# Substitutions in a nanobody designed against an IS200/IS605 family transposase

The target is an IS200/IS605 family transposase from the DPANN group.

Target sequence: MANELRSSGHTVGETNLHLQFTPAYRRDIFVEPLARELTVAYIVQRAQEMRVNIAAIECGPDHVHLFVTDWKNWSIPILAGQLKAYSSRMMRKSHKELFVDKLYGKKFWSSGYFHRTVGAVTAATVKKYVAEGQKKHWVEFEQKKQKTLLNYSS

Starting nanobody, numbered sequentially along the chain: QVQLVESGGGSAQPGGSLRLSCAVSGSTSDINFIGWFRQAPGKQRELVARISNTGIFTNYADSVKGRFTISRDNGWNTVYLQSNSLKPEDSAVYYCNVLIINPRTGEIYEYWGQGTQVTVSS

Co-folded model of the target and the binder:
Amino acid sequence: MANELRSSGHTVGETNLHLQFTPAYRRDIFVEPLARELTVAYIVQRAQEMRVNIAAIECGPDHVHLFVTDWKNWSIPILAGQLKAYSSRMMRKSHKELFVDKLYGKKFWSSGYFHRTVGAVTAATVKKYVAEGQKKHWVEFEQKKQKTLLNYSS
Amino acid sequence: QVQLVESGGGSAQPGGSLRLSCAVSGSTSDINFIGWFRQAPGKQRELVARISNTGIFTNYADSVKGRFTISRDNGWNTVYLQSNSLKPEDSAVYYCNVLIINPRTGEIYEYWGQGTQVTVSS
């Protein structure tokens, strides 16, 4: 509420925000390509409505990574909550057949989220990171960008 | 209503390259994804690669990761599939696909091209 009213419109410098969302019970629902594509579309759509820029977004089998910019008019909990809530609602309302064999009940995402603020990180770096697999993506990112990802541990 | 025009198919030697193009026209403002599927004889049609309308999200089949690259031309809804390090198992009819999602209802609309043949010598 208060964060949505905080719009003085001034920037202090670009800081990228890395978010990660995980499906409920760590289920690998994104092995289904349409499930990952639709989930991404809803996250991007809500971000556009919030006037937040998605600089990069990628899916592993059981998680979504995104890097956002221009997010400073929102608190991190409200931003993450809005992206998760909208995508969960649309996926469960209209596309339940794509994941019903792996998820049941009313949860789509696990509670919480991972976040970290980072310095400038290129889209090429993010794409390489995701292409090398979810289990190793932090190691590769750290090996090539060593201090940047660890400077802002949550 | 959208129209899809594929080009760039043909024959290649193993290890070679082809670049497929898909030009999308008509009512293009609501497109969410443009991409490529393929179907080999006796097999089901499978996703090869797909790119979002903003270009920030791509999705590749595991069998083509690192070898194929999907990209799009700015503002004209043309999508390219740069297919490198081709293998005989990449031989298939490649179809351009457009996916539109109604943001209010979640309803999905898909449009398909007629397909273009890619043949890689064994």
């Amino acid at each position: 509420m208060a964060n949505e009213l905080r719009s003085s419109g001034h920037t202090v410098g670009e800081t990228n925000l890395h978010l990660q969302f995980t499906p409920a019970y760590r289920r690998d629902i994104f092995v289904e390509p349409l499930a990952r594509e639709l989930t991404v579309a809803y996250i991007v759509q809500r971000a556009q409505e919030m006037r937040v820029n998605i600089a990069a977004i990628e899916c592993g089998p059981d998680h979504v990574h995104l890097f956002v910019t221009d997010w400073k008019n929102w608190s991190i909990p409200i931003l993450a909550g809005q992206l998760k809530a909208y995508s969960s609602r649309m996926m469960r309302k209209s596309h339940k057949e794509l994941f019903v064999d792996k998820l049941y009940g009313k949860k789509f995402w696990s509670s919480g989220y991972f976040h970290r603020t980072v310095g400038a990180v290129t889209a090429a770096t993010v794409k390489k990171y995701v292409a090398e697999g979810q289990k190793k993506h932090w190691v590769e990112f750290e090996q090539k960008k060593q201090k940047t990802l660890l400077n802002y541990s949550s | 209503q959208v129209q899809l025009v594929e080009s760039g198919g043909g024959s290649a030697q193993p290890g070679g390259s082809l670049r497929l193009s898909c030009a999308v026209s008509g009512s293009t403002s609501d497109i969410n994804f443009i991409g490529w599927f393929r179907q080999a004889p006796g097999k089901q049609r499978e996703l090869v690669a797909r790119i979002s309308n903003t270009g920030i999200f791509t999705n590749y089949a595991d069998s083509v990761k690192g070898r194929f690259t999907i990209s799009r031309d700015n503002g004209w809804n043309t999508v390219y599939l740069q297919s490198n390090s081709l293998k005989p198992e990449d031989s298939a009819v490649y179809y351009c696909n457009v996916l539109i999602i109604n943001p209010r209802t979640g309803e999905i609309y898909e449009y398909w091209g007629q397909g273009t043949q890619v043949t890689v010598s064994s």

Every structure and outcome here is a computed prediction, untested by experiment.

## R104F/G106S

In the nanobody's CDR3, R104 and G106 form backbone hydrogen bonds with target K93 and H95, respectively. The predicted effect of R104F/G106S is strongly unfavorable for binding relative to the parent sequence, meaning the best design so far.

The model cannot place this variant confidently. Backbone bonds depend on loop shape, and glycine may permit a conformation that serine resists.

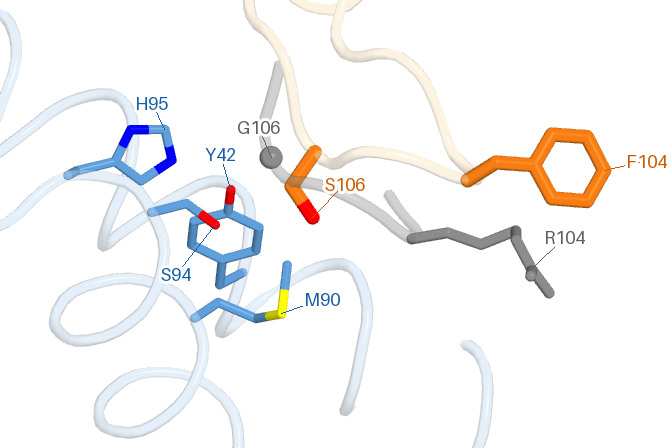
G106S and R104F on the parent's pose near target S94 and H95, with old side chains gray, new ones orange and target residues blue. In every panel, a dashed line is a polar contact in that particular model; the discussion ignores those that don't recur across predictions.

## T54I/P103S/G106R

Nanobody T54 in CDR2 grazes target Q48. In CDR3, P103 lightly touches target Q45, Y86 and M90, while G106 bonds to H95. Per the model, T54I/P103S/G106R probably impairs recognition of the target.

No reliable pose emerges. Replacing both a proline and a glycine could reshape CDR3, though neither substitution is tested alone.

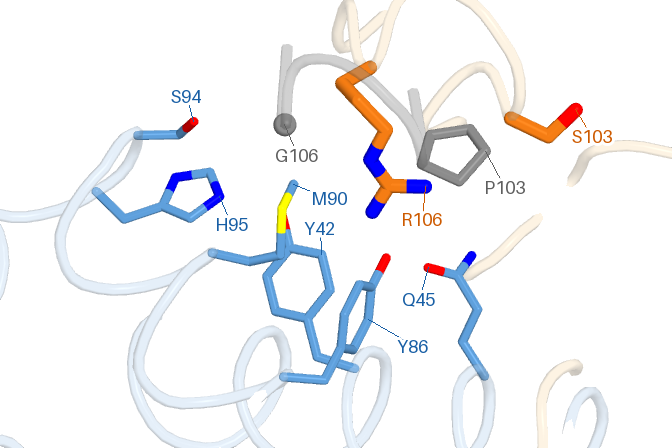
G106R and P103S on the parent's pose, with target Y86, M90 and H95.

## F33Y/L99G/G106E

Nanobody F33 in CDR1 rests against E37 and A41 on a target helix. In CDR3, L99 brushes target L34 and G106 bonds to H95. From what the model says, F33Y/L99G/G106E likely diminishes binding greatly.

The binding mode is uncertain. Losing G106 is again a suspect, alongside the added hydroxyl at 33 and the loss of a hydrophobic side chain at 99.

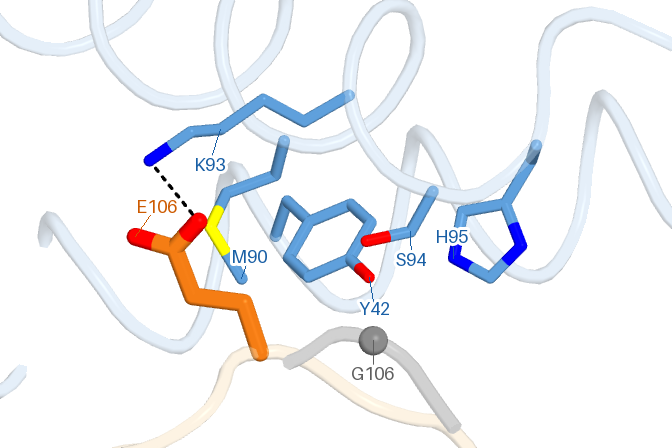
G106E with target K93, S94 and H95.

## F57H/N59I/I101L

In CDR2, nanobody F57 covers target R36, E37, V40 and I57, and N59 hydrogen-bonds to R36 and E37. CDR3's I101 lies against target L38 and Y42. F57H/N59I/I101L is predicted to be unfavorable for binding.

The variant has no dependable pose. Histidine offers less hydrophobic surface than phenylalanine, and isoleucine cannot make asparagine's side-chain hydrogen bonds, so CDR2 may lose two kinds of contact at once.

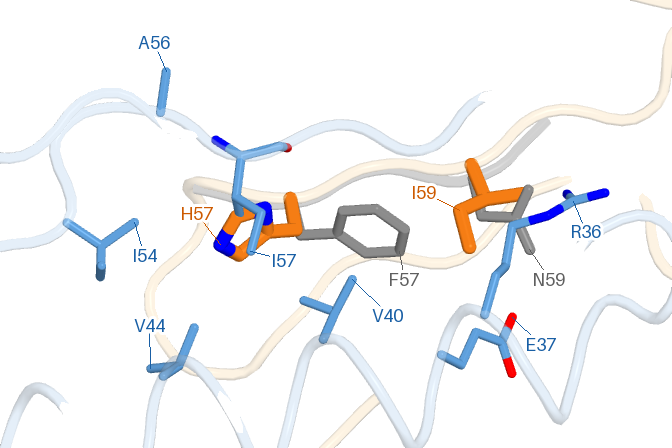
F57H and N59I on the parent's pose, near target R36, E37 and V40.

## L99F/I108T

Both positions lie in CDR3, where L99 just reaches target L34 and I108 sits against target L38 and H95. Per the model, L99F/I108T probably impairs recognition severely.

The new contacts cannot be assigned with confidence. Threonine is smaller and more polar than isoleucine and may cover target L38 poorly, but this pair cannot separate the two substitutions.

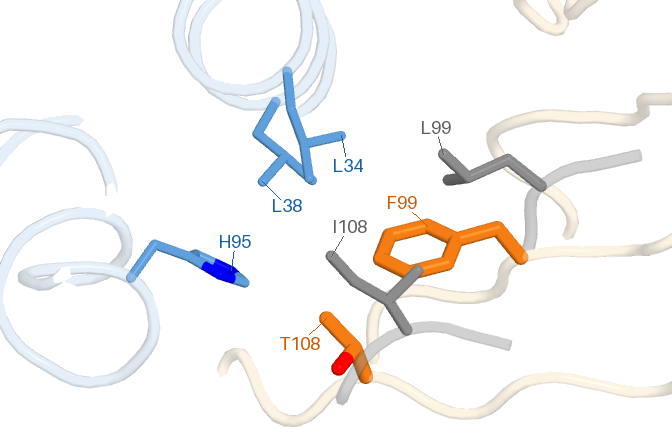
I108T and L99F with target L34, L38 and H95.

## F57H/N59L

Nanobody F57 lies across target R36, E37, V40 and I57, beside the hydrogen bonds from N59 to R36 and E37. From what the model says, F57H/N59L likely weakens binding a great deal.

The model finds no convincing placement. With I101 intact this time, the two CDR2 substitutions suffice for a loss, plausibly because they put a polar ring against hydrophobic residues and a hydrocarbon against charged ones.

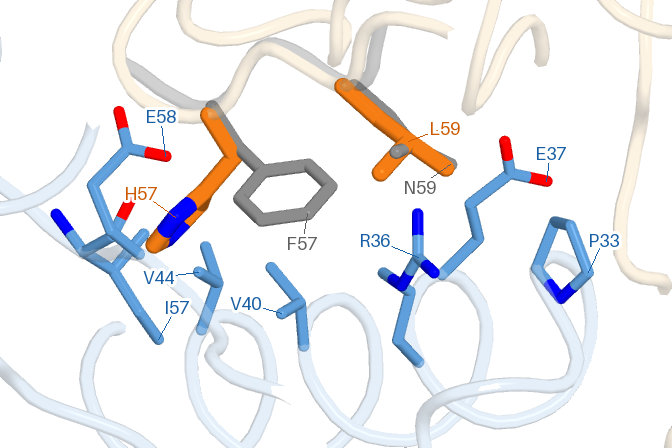
F57H and N59L on the parent's pose, near target R36, E37 and I57.

## N59Q/T105Y/I108W

Nanobody N59 bonds to target R36 and E37, T105 makes a backbone hydrogen bond with target S94, and I108 contacts target L38 and H95. The computed effect of N59Q/T105Y/I108W on binding is highly unfavorable.

The pose is unresolved. Two large aromatic groups may crowd CDR3, while glutamine's extra length could misplace the amide at 59.

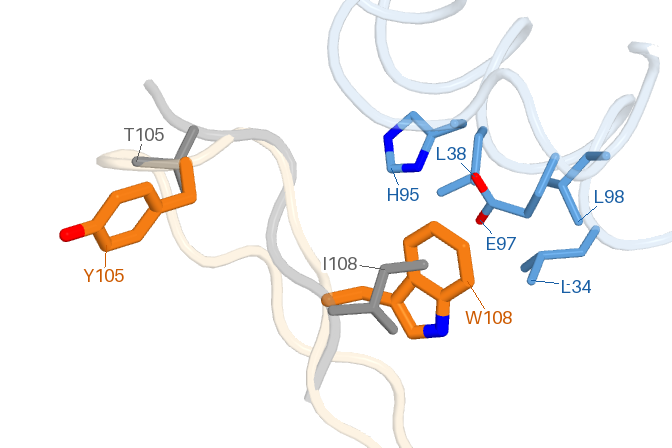
I108W and T105Y on the parent's pose, with target L38 and H95.

## F57Y/T105A/G106P

Nanobody F57 contacts target R36, E37, V40 and I57, while T105 and G106 make backbone bonds to target S94 and H95. Per the model, F57Y/T105A/G106P probably hinders recognition of the target.

No trustworthy complex results. Proline restricts the backbone and lacks an amide hydrogen, so it may disrupt this bonded stretch of CDR3.

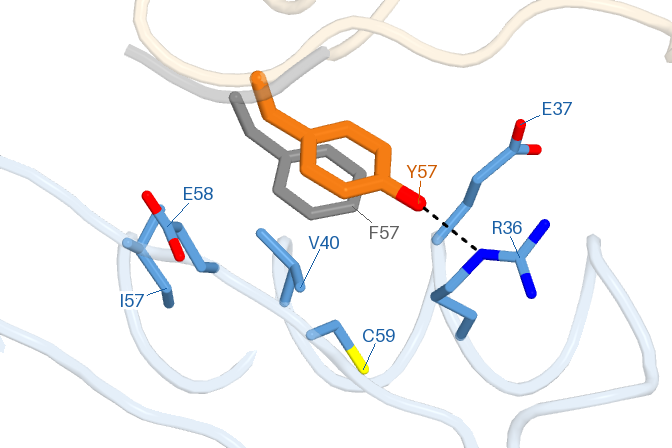
F57Y with target R36, E37, V40 and I57.

## I56L/F57M/T105S

Nanobody I56 in CDR2 nestles among target V44 and the strand residues I54 and I57. Its neighbor F57 also reaches target I57 and V40, and T105 bonds to target S94. From what the model says, I56L/F57M/T105S likely diminishes binding.

The placement is again doubtful. These substitutions broadly preserve polarity, which suggests that side-chain shape matters at one or more of the positions.

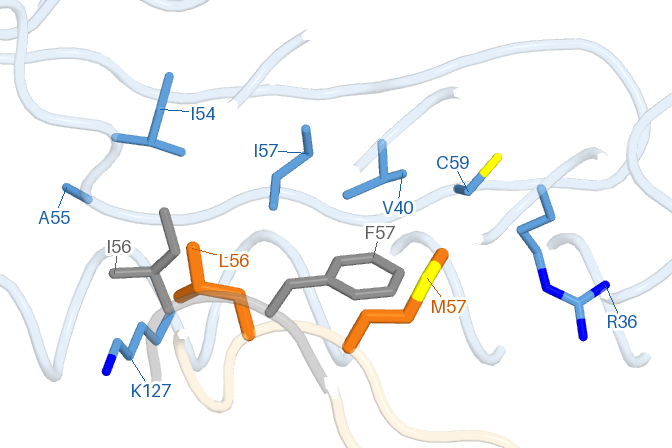
F57M and I56L with target V40, I54 and I57.

## G55V/I100V/I108P

Nanobody G55 in CDR2 skims target K127. In CDR3, I100 has no consistent partner and I108 meets target L38 and H95. G55V/I100V/I108P has an unfavorable predicted effect on binding.

The model settles on no firm pose. Valine in place of glycine could strain CDR2, and proline could both bend CDR3 and reduce its packing.

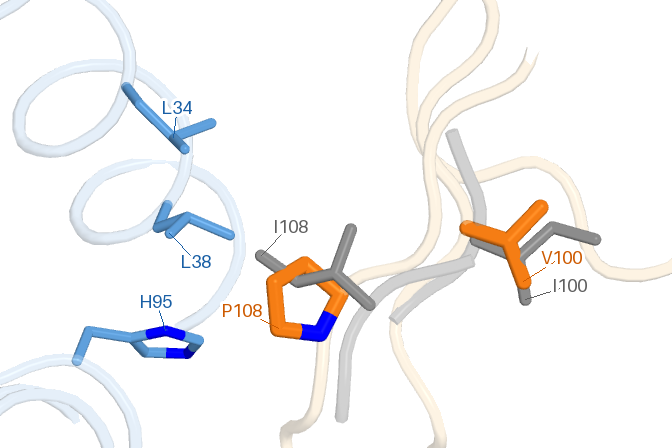
I108P and I100V with target L34, L38 and H95.

## I56D/N59Y

Nanobody I56 fits against target V44, I54 and I57, and N59 bonds to target R36 and E37. Per the model, I56D/N59Y probably leaves recognition about as it was, and the parent sequence is kept.

The nanobody takes a different pose, in which D56 has no lasting contact and Y59 only grazes target E97. The tie therefore does not show that the original site tolerates these residues, and such sparse contacts do not explain it.

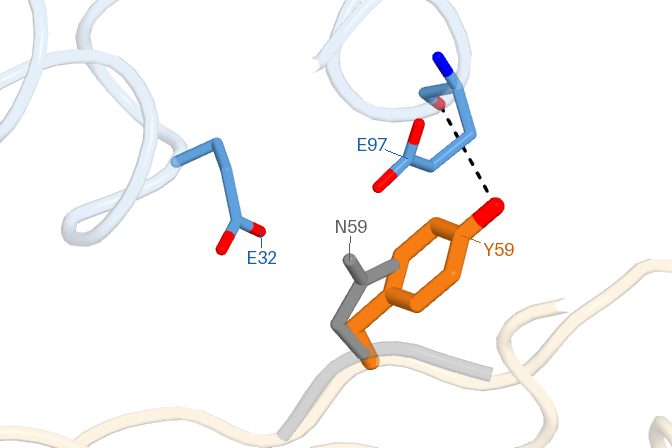
N59Y with target E32 and E97, the parent nanobody laid onto the variant's pose.

## S52M/L99F/E107S

Nanobody S52 in CDR2 and E107 in CDR3 have no stable target contacts, and L99 only brushes target L34. From what the model says, S52M/L99F/E107S likely enhances binding greatly. This variant becomes the parent sequence.

M52 now lies against V40, A41 and V44 on the target helix, and F99 covers target L34 and L38. S107 remains without a steady partner. The larger hydrophobic side chains probably fill space that was left open, although no single substitution can be credited. Since F99 is accommodated here, I108T becomes the likelier cause of the earlier L99F/I108T loss.

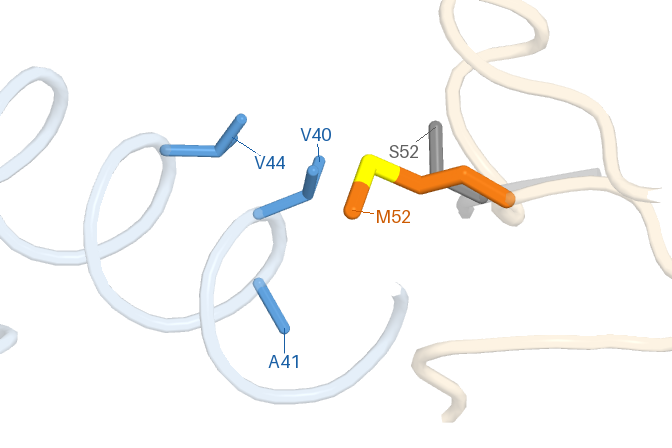
S52M with target V40, A41 and V44.

## N32T/I56D/P103E

In the new parent sequence, N32 in CDR1 lightly touches target Q45, I56 lies along target I54, A55, A56 and I57, and the backbone of P103 bonds to target Y86. N32T/I56D/P103E is predicted to be very unfavorable for binding.

No pose is well supported. Aspartate probably suits the hydrophobic strand poorly, consistent with its lack of contact in I56D/N59Y, though the other substitutions may contribute.

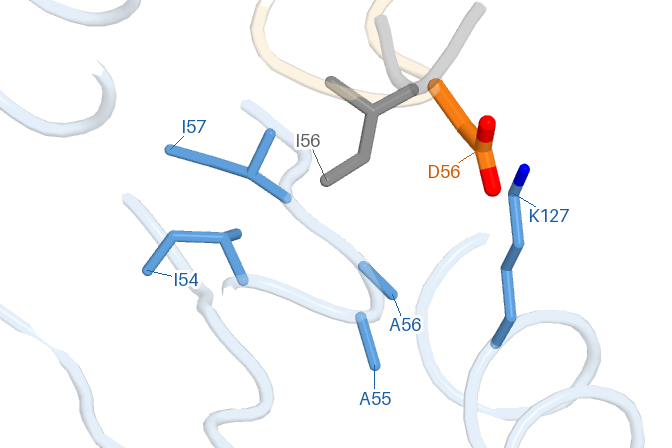
I56D on the parent's pose, beside target I54, A55, A56 and I57.

## F57L/I108E

Nanobody F57 now spans target R36, E37, V40, I57 and C59, while I108 rests on target L38 and H95. Per the model, F57L/I108E probably impairs recognition substantially.

L57 retains only target E37 and V40. E108 still lies against target H95 and gains a hydrogen bond to it, but loses L38. One new polar bond apparently cannot repay the packing lost at the two positions.

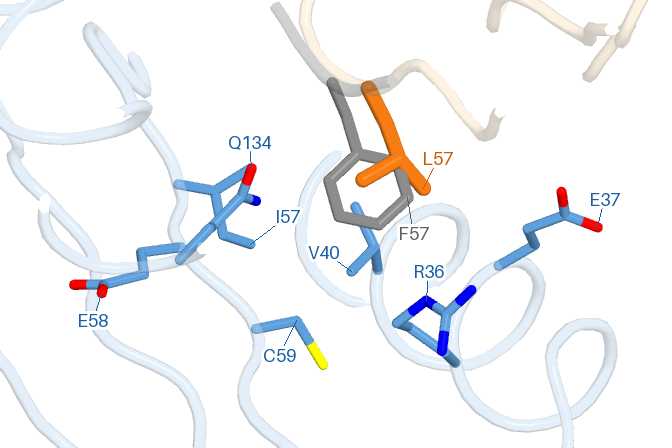
F57L with target R36, E37, V40, I57 and C59.

## R50K/P103M

Nanobody R50 in CDR2 lies against target E37 and forms a salt bridge with it. P103 in CDR3 has its backbone bond to target Y86. From what the model says, R50K/P103M likely enhances binding, and both substitutions join the parent sequence.

K50 preserves the salt bridge. M103 keeps the backbone bond and adds packing against target A41, Y42 and Q45. Elsewhere, nanobody F33 loses target A41 and M52 loses target V40. Methionine's long, flexible side chain plausibly brings a net gain along the helix, though its effect is not separated from that of R50K.

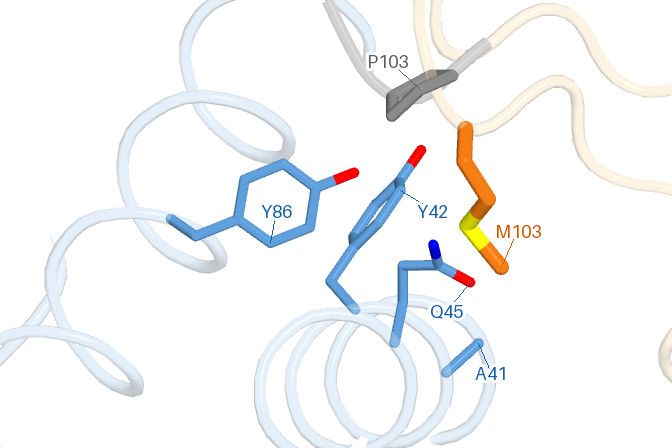
P103M with target A41, Y42, Q45 and Y86.

## I56H/I108V

Nanobody I56 contacts target V44, I54 and I57, and I108 contacts target L38 and H95. The modelled effect of I56H/I108V is strongly unfavorable for binding.

H56 keeps target V44 and I54 and bonds to the I54 backbone, but loses I57. V108, one carbon shorter than isoleucine, hardly reaches either partner. Nanobody F57 also loses target I57, and N59 loses its bond to target R36. Once more, an added hydrogen bond seems not to offset looser packing.

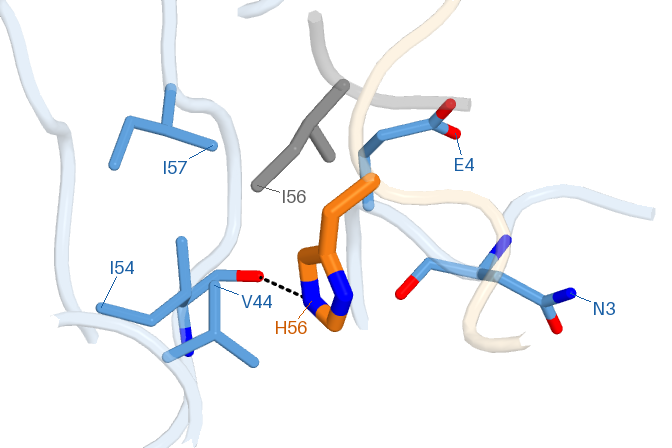
I56H with target V44, I54 and I57.

## K50N/F99I/G106N

Nanobody K50 forms the salt bridge with target E37, F99 covers target L34 and L38, and G106 bonds to target H95. Per the model, K50N/F99I/G106N probably impairs recognition sharply.

The pose changes. N50 contacts and bonds to target Q45, I99 grazes target V44 and Q48, and N106 meets target I57 and V130 while bonding to Q134. Removing the charge, the ring and the glycine together probably undermines the original arrangement.

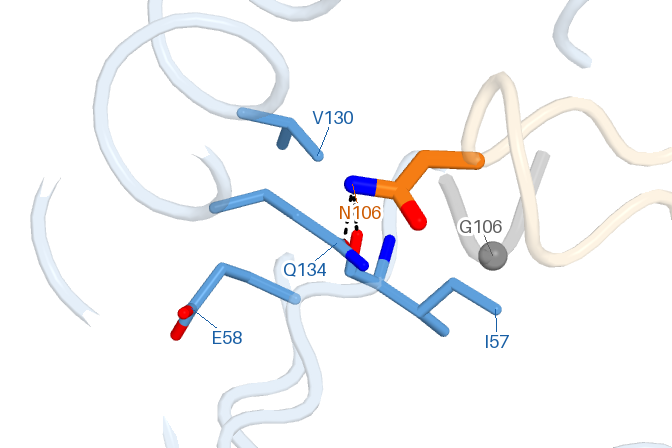
G106N with target I57, V130 and Q134, the parent nanobody laid onto the variant's pose.

## The final design

The best design carries R50K/S52M/L99F/P103M/E107S. It is predicted to bind far better than the starting nanobody, and the model is confident in its interface.

Final sequence: QVQLVESGGGSAQPGGSLRLSCAVSGSTSDINFIGWFRQAPGKQRELVAKIMNTGIFTNYADSVKGRFTISRDNGWNTVYLQSNSLKPEDSAVYYCNVFIINMRTGSIYEYWGQGTQVTVSS

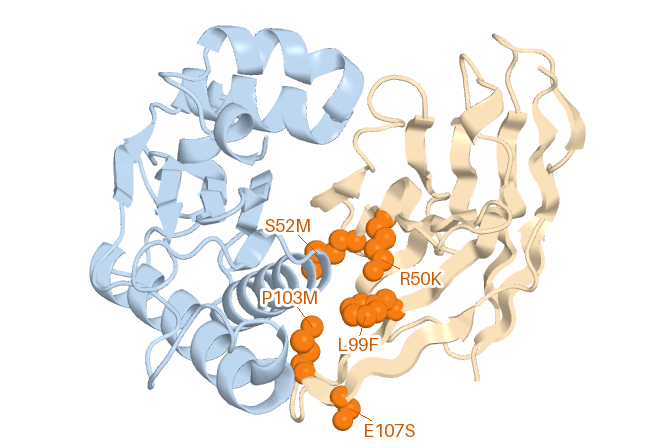
The final complex, with the target pale blue, the nanobody pale orange and the substituted side chains as orange spheres.

## What this target wants from a binder

The predictions favor broad hydrophobic coverage of the target helix from L34 to Q45. Nanobody M52 covers target A41 and V44, F99 and I101 cover L34, L38 and Y42, and M103 reaches A41, Y42 and Q45. Both improvements bring larger hydrophobic side chains to positions that had little packing, though always alongside other substitutions.

They also favor keeping the established shapes: isoleucine at nanobody 56 and phenylalanine at 57 where the helix meets the target strand, and isoleucine at 108 against target L38 and H95. The polar contacts to preserve are a positive charge at 50 for target E37, which nanobody F33 also contacts, and asparagine at 59 for target R36. The CDR3 backbone at 103, 105 and 106 bonds to target Y86, S94 and H95, and every variant that replaces G106 fares worse.

Because the substitutions come in groups, each preference is an inference. On that basis, the predictions argue against replacing G106, shrinking or charging the hydrophobic side chains at 56, 57 and 108, and trading close packing for a single hydrogen bond.